Substitutions in a minibinder against a Bacteroidota transposase

Target sequence: MSKRIFDEPFKRMALDLAHARGSIKDVAIELGISSNLLSKWKEREGIAKADTTSLSEDQQLIRKLQKELKEAQLERLRVSGLSMIIIL

Starting binder: PPPGMTIQRFTFEGFPAMIIEDKDRLEIWVRRPRTGAVIMWPGDPNDLSDDDVETLLEIAVDKLRAL

In silico complex, binder last:
């Protein structure tokens, strides 16, 4: 059974294992997931834990850059034929 | 579902969503009561990493929230 999207308990377990072993790559291989995906989850965890009530100037910049990275990744995929349609 | 086609239904960040794929393409659907988003990949689904799929879902949800 192939899954593309993982639930929060699975992501939490994967991050805990990566922390315990000190290797995102080894844990990604063991769990059969992309190391890029696990790295992305780790980055998101770090930002979420730091954010309680307000964002520092650096955290605002990081969020802005992450949004820009997402848009660049979308554009890369659009060049390869991806379409996204918003239904109003 | 037709042979060779898979469908995954789930909720992503509070939005009902599904991923449909077969050997020839992948689609992502995200819904609200009156609005939604459809993402279509007309190639081998294996060319989209799981990170790519999650990123596309995040973008779709962000765009729908901005409406």
């Amino acid at each position: 059974m192939s899954k593309r999207i993982f639930d929060e308990p699975f992501k939490r377990m994967a991050l805990d294992l990566a922390h315990a072993r000190g290797s995102i790559k080894d844990v990604a291989i063991e769990l059969g997931i992309s190391s890029n995906l696990l790295s992305k989850w780790k980055e998101r965890e770090g930002i979420a834990k730091a954010d309680t009530t307000s964002l520092s100037e650096d955290q605002q910049l990081i969020r802005k850059l992450q949004k820009e990275l997402k848009e660049a990744q979308l554009e890369r995929l659009r060049v390869s034929g991806l379409s996204m349609i918003i239904i109003l | 579902p037709p042979p060779g086609m898979t469908i995954q239904r789930f909720t992503f960040e509070g939005f009902p969503a599904m991923i449909i794929e077969d050997k020839d393409r992948l689609e992502i659907w995200v819904r609200r009561p009156r609005t939604g988003a459809v993402i279509m990949w007309p190639g081998d689904p294996n060319d989209l990493s799981d990170d790519d799929v999650e990123t596309l879902l995040e973008i779709a949800v962000d765009k729908l929230r901005a409406l």

The site on the transposase comprised its N-terminal segment around Arg4 and Ile5, a basic helical patch (Lys40, Arg44, Lys70), and a hydrophobic stretch from Leu74 through the C-terminal strand. The starting binder paired its fourth strand with that target strand and laid its helix against the helical surfaces. All structures and binding outcomes here came from scoring predicted complexes, with nothing measured. Substitutions always refer to the binder, and each step was compared with the running best, initially the starting design.

Step 1. E21D/L56V/E58K was far inferior by the score, and no reliable pose emerged. Binder Glu21 had formed a salt bridge with target Arg4, while on the helix Leu56 had covered target Leu77 and Leu82, and Glu58 had paired with target Lys40, Arg44 and Lys70. Placing lysine in that basic patch probably caused repulsion, though shortening the other side chains may also have mattered.

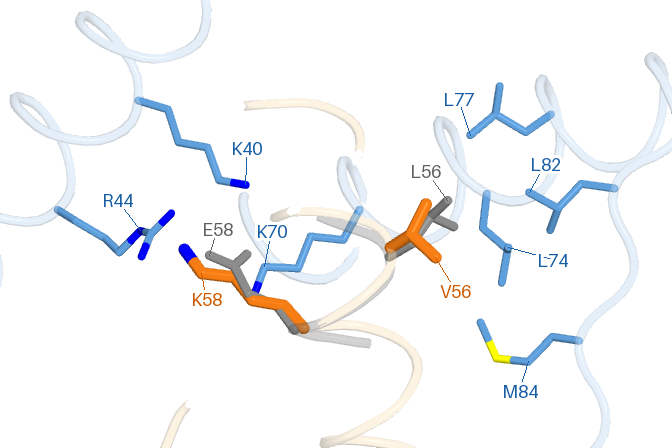
L56V/E58K overlaid on the earlier pose near target Lys40, Arg44, Lys70, Leu77 and Leu82, with old side chains gray, new ones orange and target residues blue. Each close-up shows one of several predicted models, with close polar atoms joined by dashes; only those that persist from model to model count as bonds in the text.

Step 2. D52M/L67P left predicted affinity essentially unchanged and was not kept. On the helix, Met52 retained the aspartate's contact with target Leu77 and also reached Gln73, while terminal Pro67 lost the leucine's packing against target Leu88. Either both changes were minor or they cancelled.

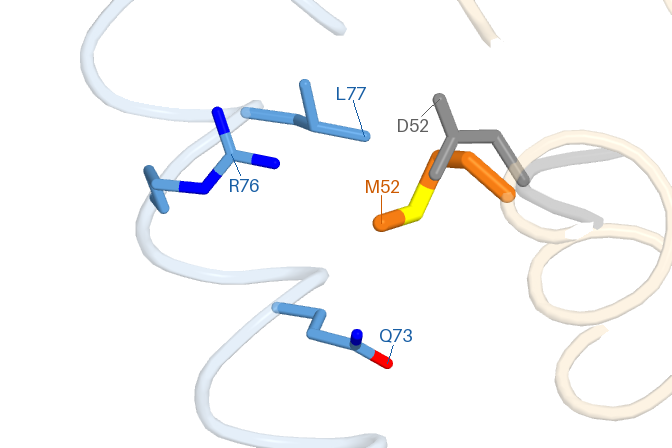
D52M beside target Gln73, Arg76 and Leu77.

Step 3. With G36L/L48D, predicted affinity was much lower, and the binder could not be placed with confidence. Both positions lay in loops: Gly36 had made a backbone hydrogen bond with target Ile87, and Leu48 had touched target Leu77 while its backbone bonded to Arg4. Losing glycine's flexibility or putting a charge against a hydrophobic surface could each explain the loss.

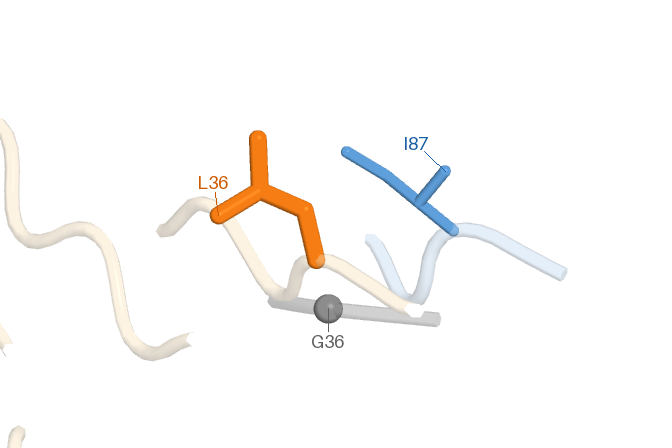
G36L overlaid on the earlier pose beside target Ile87.

Step 4. Q8M/V53I/E58R was predicted to bind far more weakly, with no dependable pose. Gln8, on the binder's first strand, had hydrogen-bonded to the backbone of target Arg4 and Ile5, which a methionine side chain cannot replicate. Helix residue Val53 had packed against the same pair. Arg58 again brought positive charge to the basic patch, a plausible but unisolated cause.

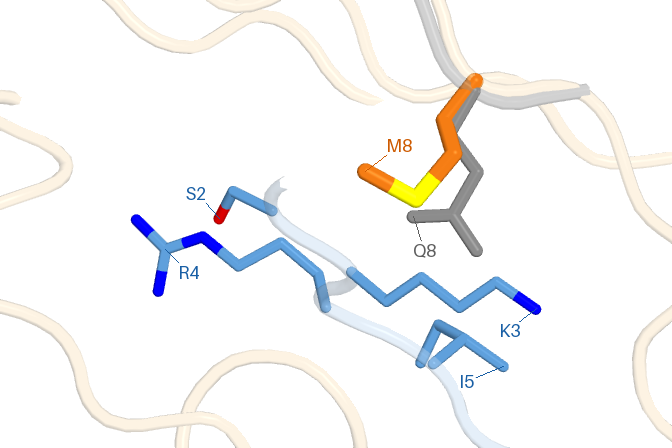
Q8M overlaid on the earlier pose near target Ser2, Lys3, Arg4 and Ile5.

Step 5. L48M/E58W scored about level with the running best, which stayed in place. The pose shifted: binder Met48 and Gln8 now hydrogen-bonded to target Lys3 instead of Arg4, and Met48 left Leu77. Trp58 gave up the glutamate's salt bridges but packed against target Arg44, suggesting that an acid was not indispensable there.

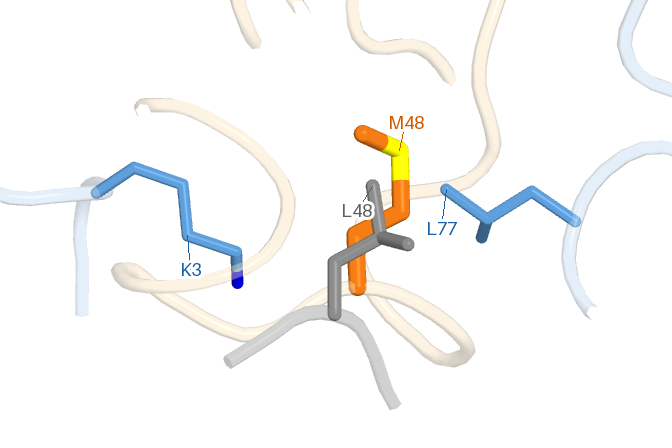
L48M with target Lys3 and Leu77.

Step 6. P42S/L48F was inferior by the score. Pro42, on the fourth strand, had rested on target Gly81; serine, which has the backbone NH that proline lacks, hydrogen-bonded to target Ser83. The strand pairing slid, moving binder Val38 from target Ile85 to Ile87, and binder Thr35 and Gly36 lost their contacts. Phe48 added packing against target Leu82, but the contacts did not clearly explain the net loss.

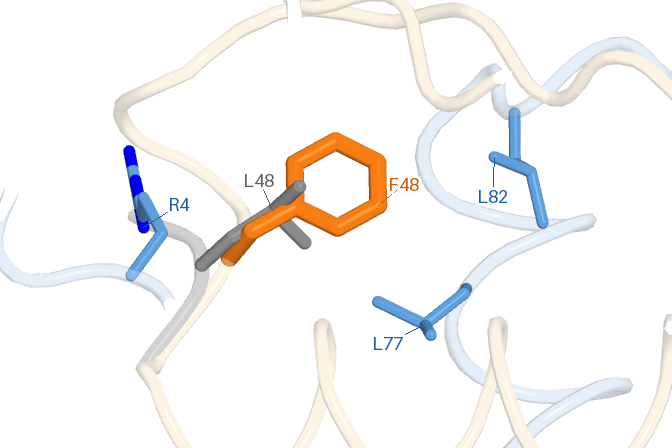
L48F with target Arg4, Leu77 and Leu82.

Step 7. V38T/D51E was predicted to destabilize the complex severely, leaving the pose uncertain. Binder Val38 had paired by its backbone with target Ile85, and helix residue Asp51 had formed a salt bridge with target Lys40. Both replacements could in principle preserve those interactions, so the contacts offered little explanation.

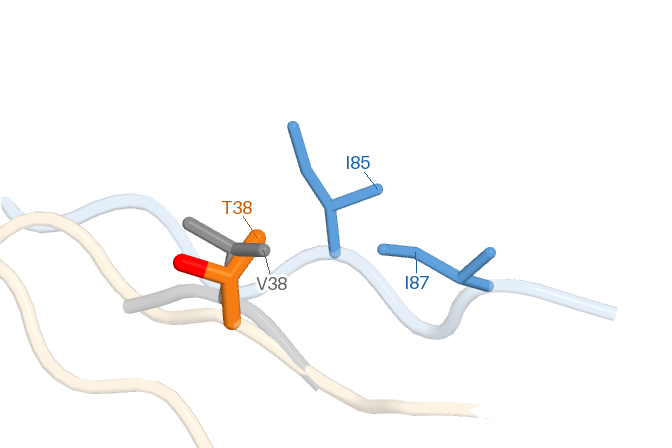
V38T overlaid on the earlier pose near target Ile85 and Ile87.

Step 8. For I39F/T55Q/K63Y, predicted affinity was far lower and no convincing pose was found. Strand residue Ile39 had packed against target Leu82 and Met84. On the helix, Thr55 had hydrogen-bonded to target Lys40, and Lys63 had lain against target Met84 and Ile86. The bulkier replacements may have crowded the interface.

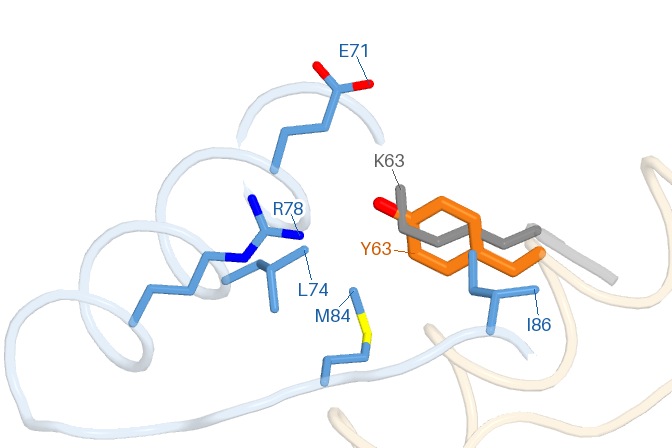
K63Y near target Leu74, Met84 and Ile86.

Step 9. I39K/L56K was predicted to bind much more weakly and yielded no trustworthy pose. Binder Ile39 and Leu56 had together covered target Leu77, Leu82 and Met84. Lysines would bring charge into this hydrophobic cluster, probably at a high cost in shedding water.

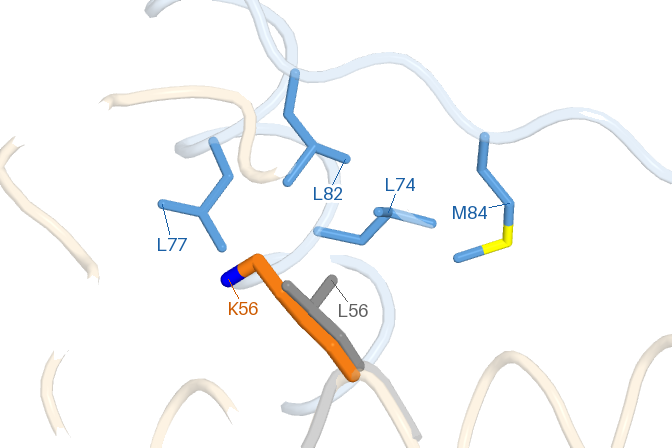
L56K overlaid on the earlier pose near target Leu74, Leu77, Leu82 and Met84.

Step 10. R34Y/D50E came out far inferior by the score, without a settled pose. Binder loop residue Arg34 had only grazed target Ile87 and Leu88, whereas Asp50, at the start of the helix, had formed a salt bridge with target Arg4. Glutamate preserved that charge, and the cause of the loss remained unclear.

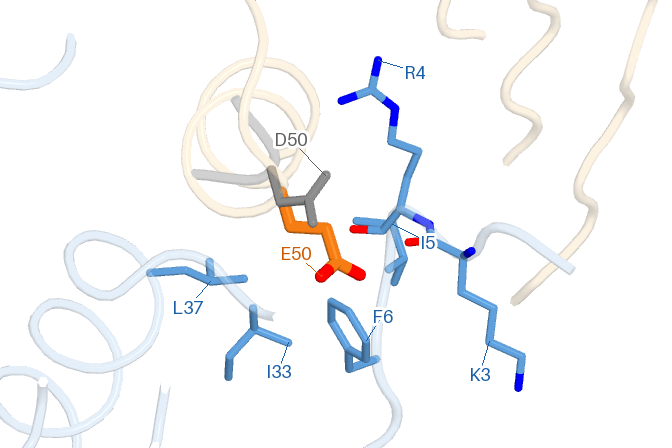
D50E overlaid on the earlier pose near target Lys3, Arg4, Ile5 and Phe6.

Step 11. L56E/L57Q lowered predicted affinity sharply, and the binder's placement became unreliable. These helix leucines had packed against the target, Leu56 on Leu77 and Leu82, and Leu57 on Ile5. Polar replacements likely suited those surfaces poorly and may also have weakened the binder's own core.

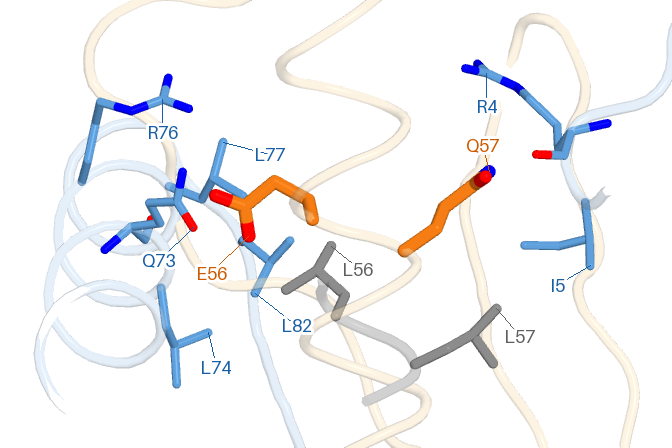
L56E/L57Q overlaid on the earlier pose near target Ile5, Leu77 and Leu82.

Step 12. D52Y/E54R was predicted to destabilize the complex greatly, and no firm pose resulted. Binder Asp52 had touched target Leu77. Glu54, further along the helix, had formed salt bridges with target Lys11, Lys40 and Arg44 and a hydrogen bond with Trp41. An arginine there probably met repulsion, although the tyrosine's share was unknown.

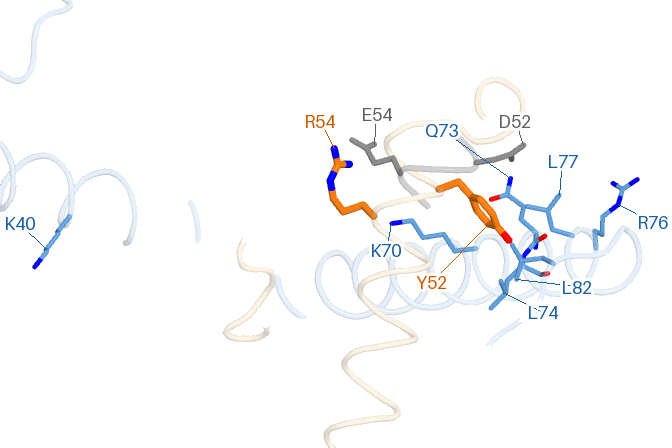
D52Y/E54R near target Lys40, Lys70, Gln73 and Leu77.

Step 13. S49L/T55S/E58D was predicted to bind more weakly, with its pose in doubt. Binder loop residue Ser49 had scarcely met target Arg4, while Thr55 and Glu58 had both engaged target Lys40. The shorter Asp58 may have reached the basic patch less well, but the substitutions were not tested separately.

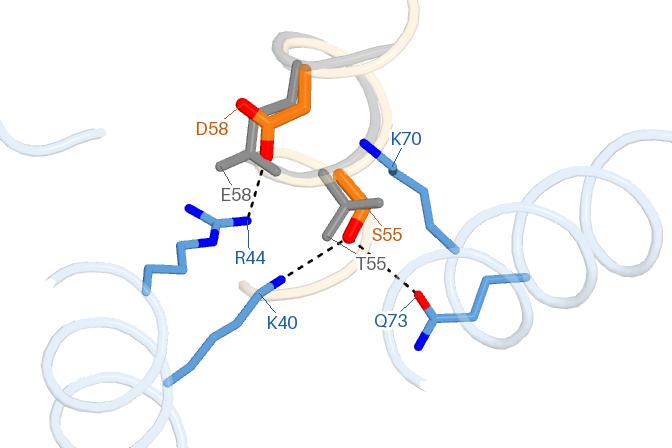
T55S/E58D near target Lys40, Arg44, Lys70 and Gln73.

Step 14. Predicted affinity was much lower for P45W/D51K, which had no credible pose. The backbone of binder Pro45 had hydrogen-bonded to target Arg4, and tryptophan may have reshaped that loop. Lys51 also replaced a salt-bridge partner of target Lys40 with a like charge.

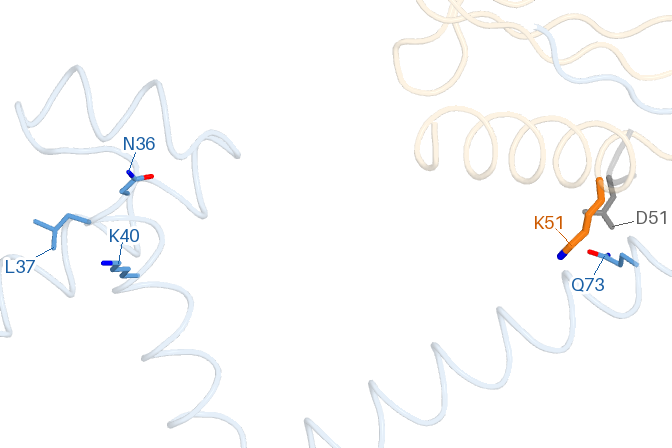
D51K near target Asn36, Leu37, Lys40 and Gln73.

Step 15. I19V/W41T/P42E was superior by the score and became the running best. On the fourth strand, Trp41 had covered target Leu77, Ser80 and Leu82; the smaller Thr41 packed against Leu82 and Met84. Glu42 gained a backbone hydrogen bond with target Ser83, while Val19, on the second strand, only brushed target Ile5. The pose shifted, and binder Gln8 and Glu21 now bonded to the backbone of target Lys3. Ser42 had bonded to Ser83 in step 6 without a net gain, so the combination, perhaps including threonine's preference for strands, seemed to matter.

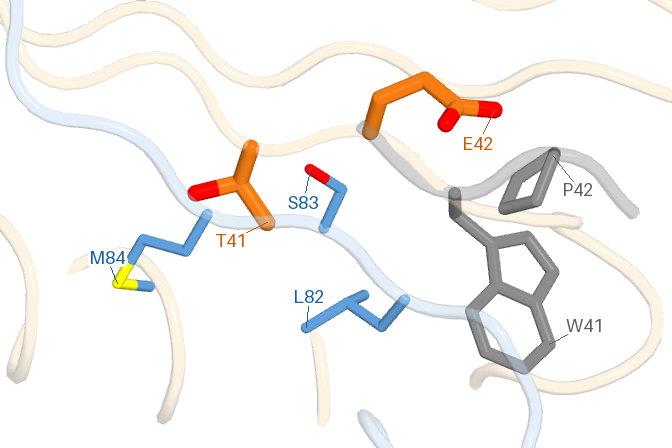
W41T/P42E with target Leu82, Ser83 and Met84, the old binder overlaid on the new pose.

Step 16. G43V/L48M/D51Y was predicted to bind far more weakly than the new running best, and its pose was unresolved. Binder Gly43, on the fourth strand, had lightly touched target Leu82, Leu48 had packed against target Leu77 and Leu82, and Asp51 had paired with target Lys40. Met48 had been tolerated in step 5, so crowding by valine or loss of the acid seemed likelier causes.

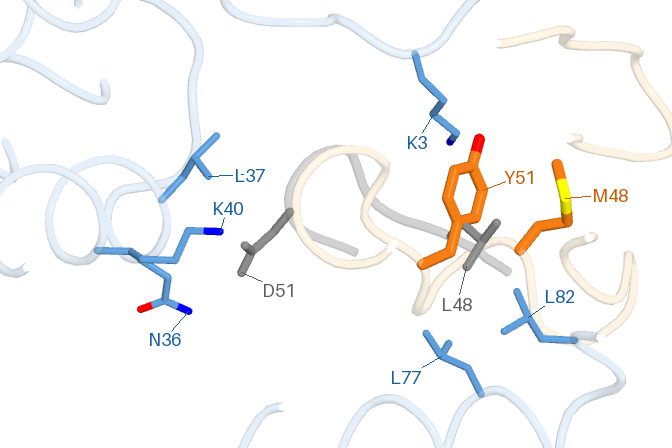
L48M/D51Y overlaid on the earlier pose near target Leu37, Lys40, Leu77 and Leu82.

Step 17. D51E/E54Y raised predicted affinity, and both substitutions were carried forward. Tyr54 gave up the glutamate's salt bridges with target Lys11 and Lys40, but packed against Ile5, Phe6, Leu37, Lys40 and Trp41 and hydrogen-bonded to the Ile5 backbone. Binder Glu51 left target Lys40 and Leu37 for Asn36. An aromatic ring with a polar tip plausibly suited this largely hydrophobic pocket, though neither substitution was isolated. D51E had also appeared in step 7, so its effect there could not be generalized.

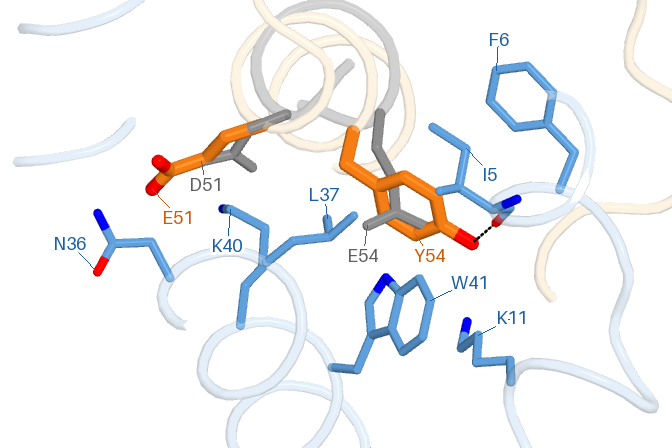
D51E/E54Y with target Ile5, Phe6, Asn36, Leu37, Lys40 and Trp41.

Step 18. L48I/D50E was predicted to stabilize the complex further and became the running best. Ile48 kept target Leu82, released Leu77 and gained a backbone hydrogen bond with Lys3. Asp50 had by then only packed against target Ile5; the longer Glu50 lay against Lys3 and Arg4, forming both a salt bridge and a hydrogen bond to the Arg4 backbone. The contrast with step 10 suggested that the accompanying substitution or the shifted pose mattered.

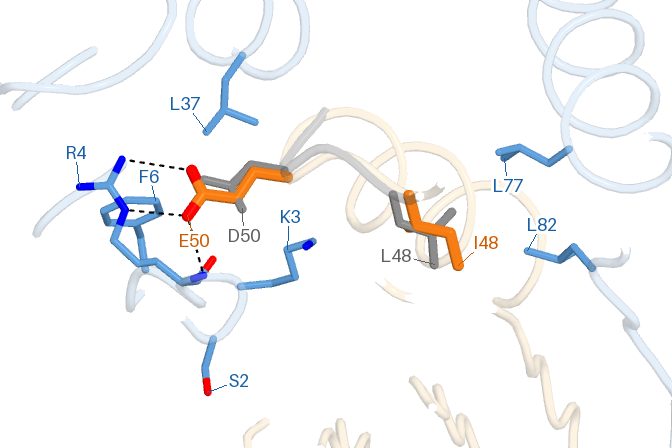
L48I/D50E with target Lys3, Arg4, Leu77 and Leu82.

Step 19. F10M/V61D was far inferior by the score and gave no reliable pose. Phe10, on the binder's first strand, had packed against target Ile5, and helix residue Val61 had only skimmed target Arg44. Although aspartate might complement that arginine, losing the aromatic ring or the hydrophobic valine may have disturbed the binder's own packing.

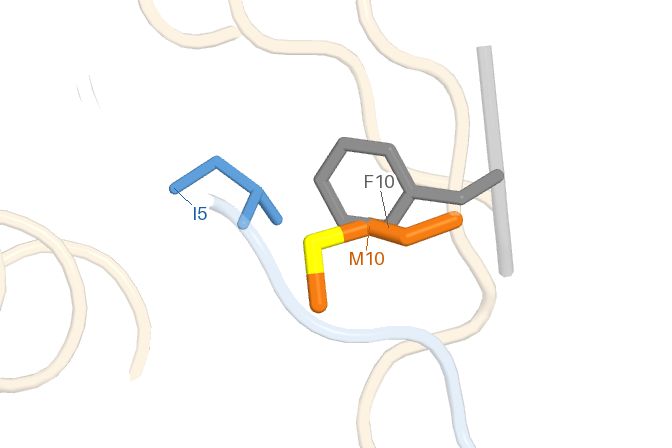
F10M overlaid on the earlier pose beside target Ile5.

The best design overall was that of step 18, carrying I19V/W41T/P42E/L48I/D50E/D51E/E54Y. It was far superior to the start by the score, and its interface was predicted with confidence.

Final binder: PPPGMTIQRFTFEGFPAMVIEDKDRLEIWVRRPRTGAVIMTEGDPNDISEEDVYTLLEIAVDKLRAL

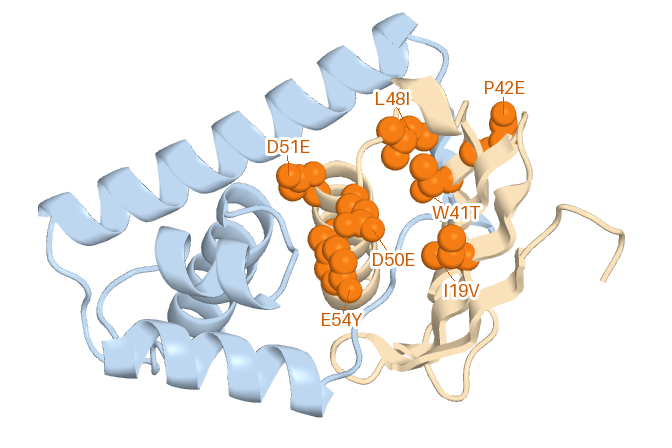
The whole final complex, with the target pale blue, the binder pale orange and side chains that differ from the start as orange spheres.

The predictions favored a binder whose strand paired through the backbones of Val38, Met40 and Glu42 with target Ile87, Ile85 and Ser83. Beside it, hydrophobic side chains at binder positions 39, 48, 56 and 59, with a compact threonine at 41, covered target Leu74, Leu77, Leu82 and Met84. Tyrosine at 54 fitted against target Phe6, Leu37 and Trp41. The target's N-terminal segment was held by hydrogen bonds from binder Gln8, packing from Phe10, and the acids Glu21 and Glu50 opposite Lys3 and Arg4. Binder Glu58 and Asp62 complemented the basic patch of Lys40, Arg44 and Lys70.

The predictions disfavored variants with positive charge at binder positions 51, 54 or 58, charge at 39, 48 or 56, or larger residues replacing Gly36 or Gly43. Because every step combined substitutions, these preferences remained inferences about individual positions.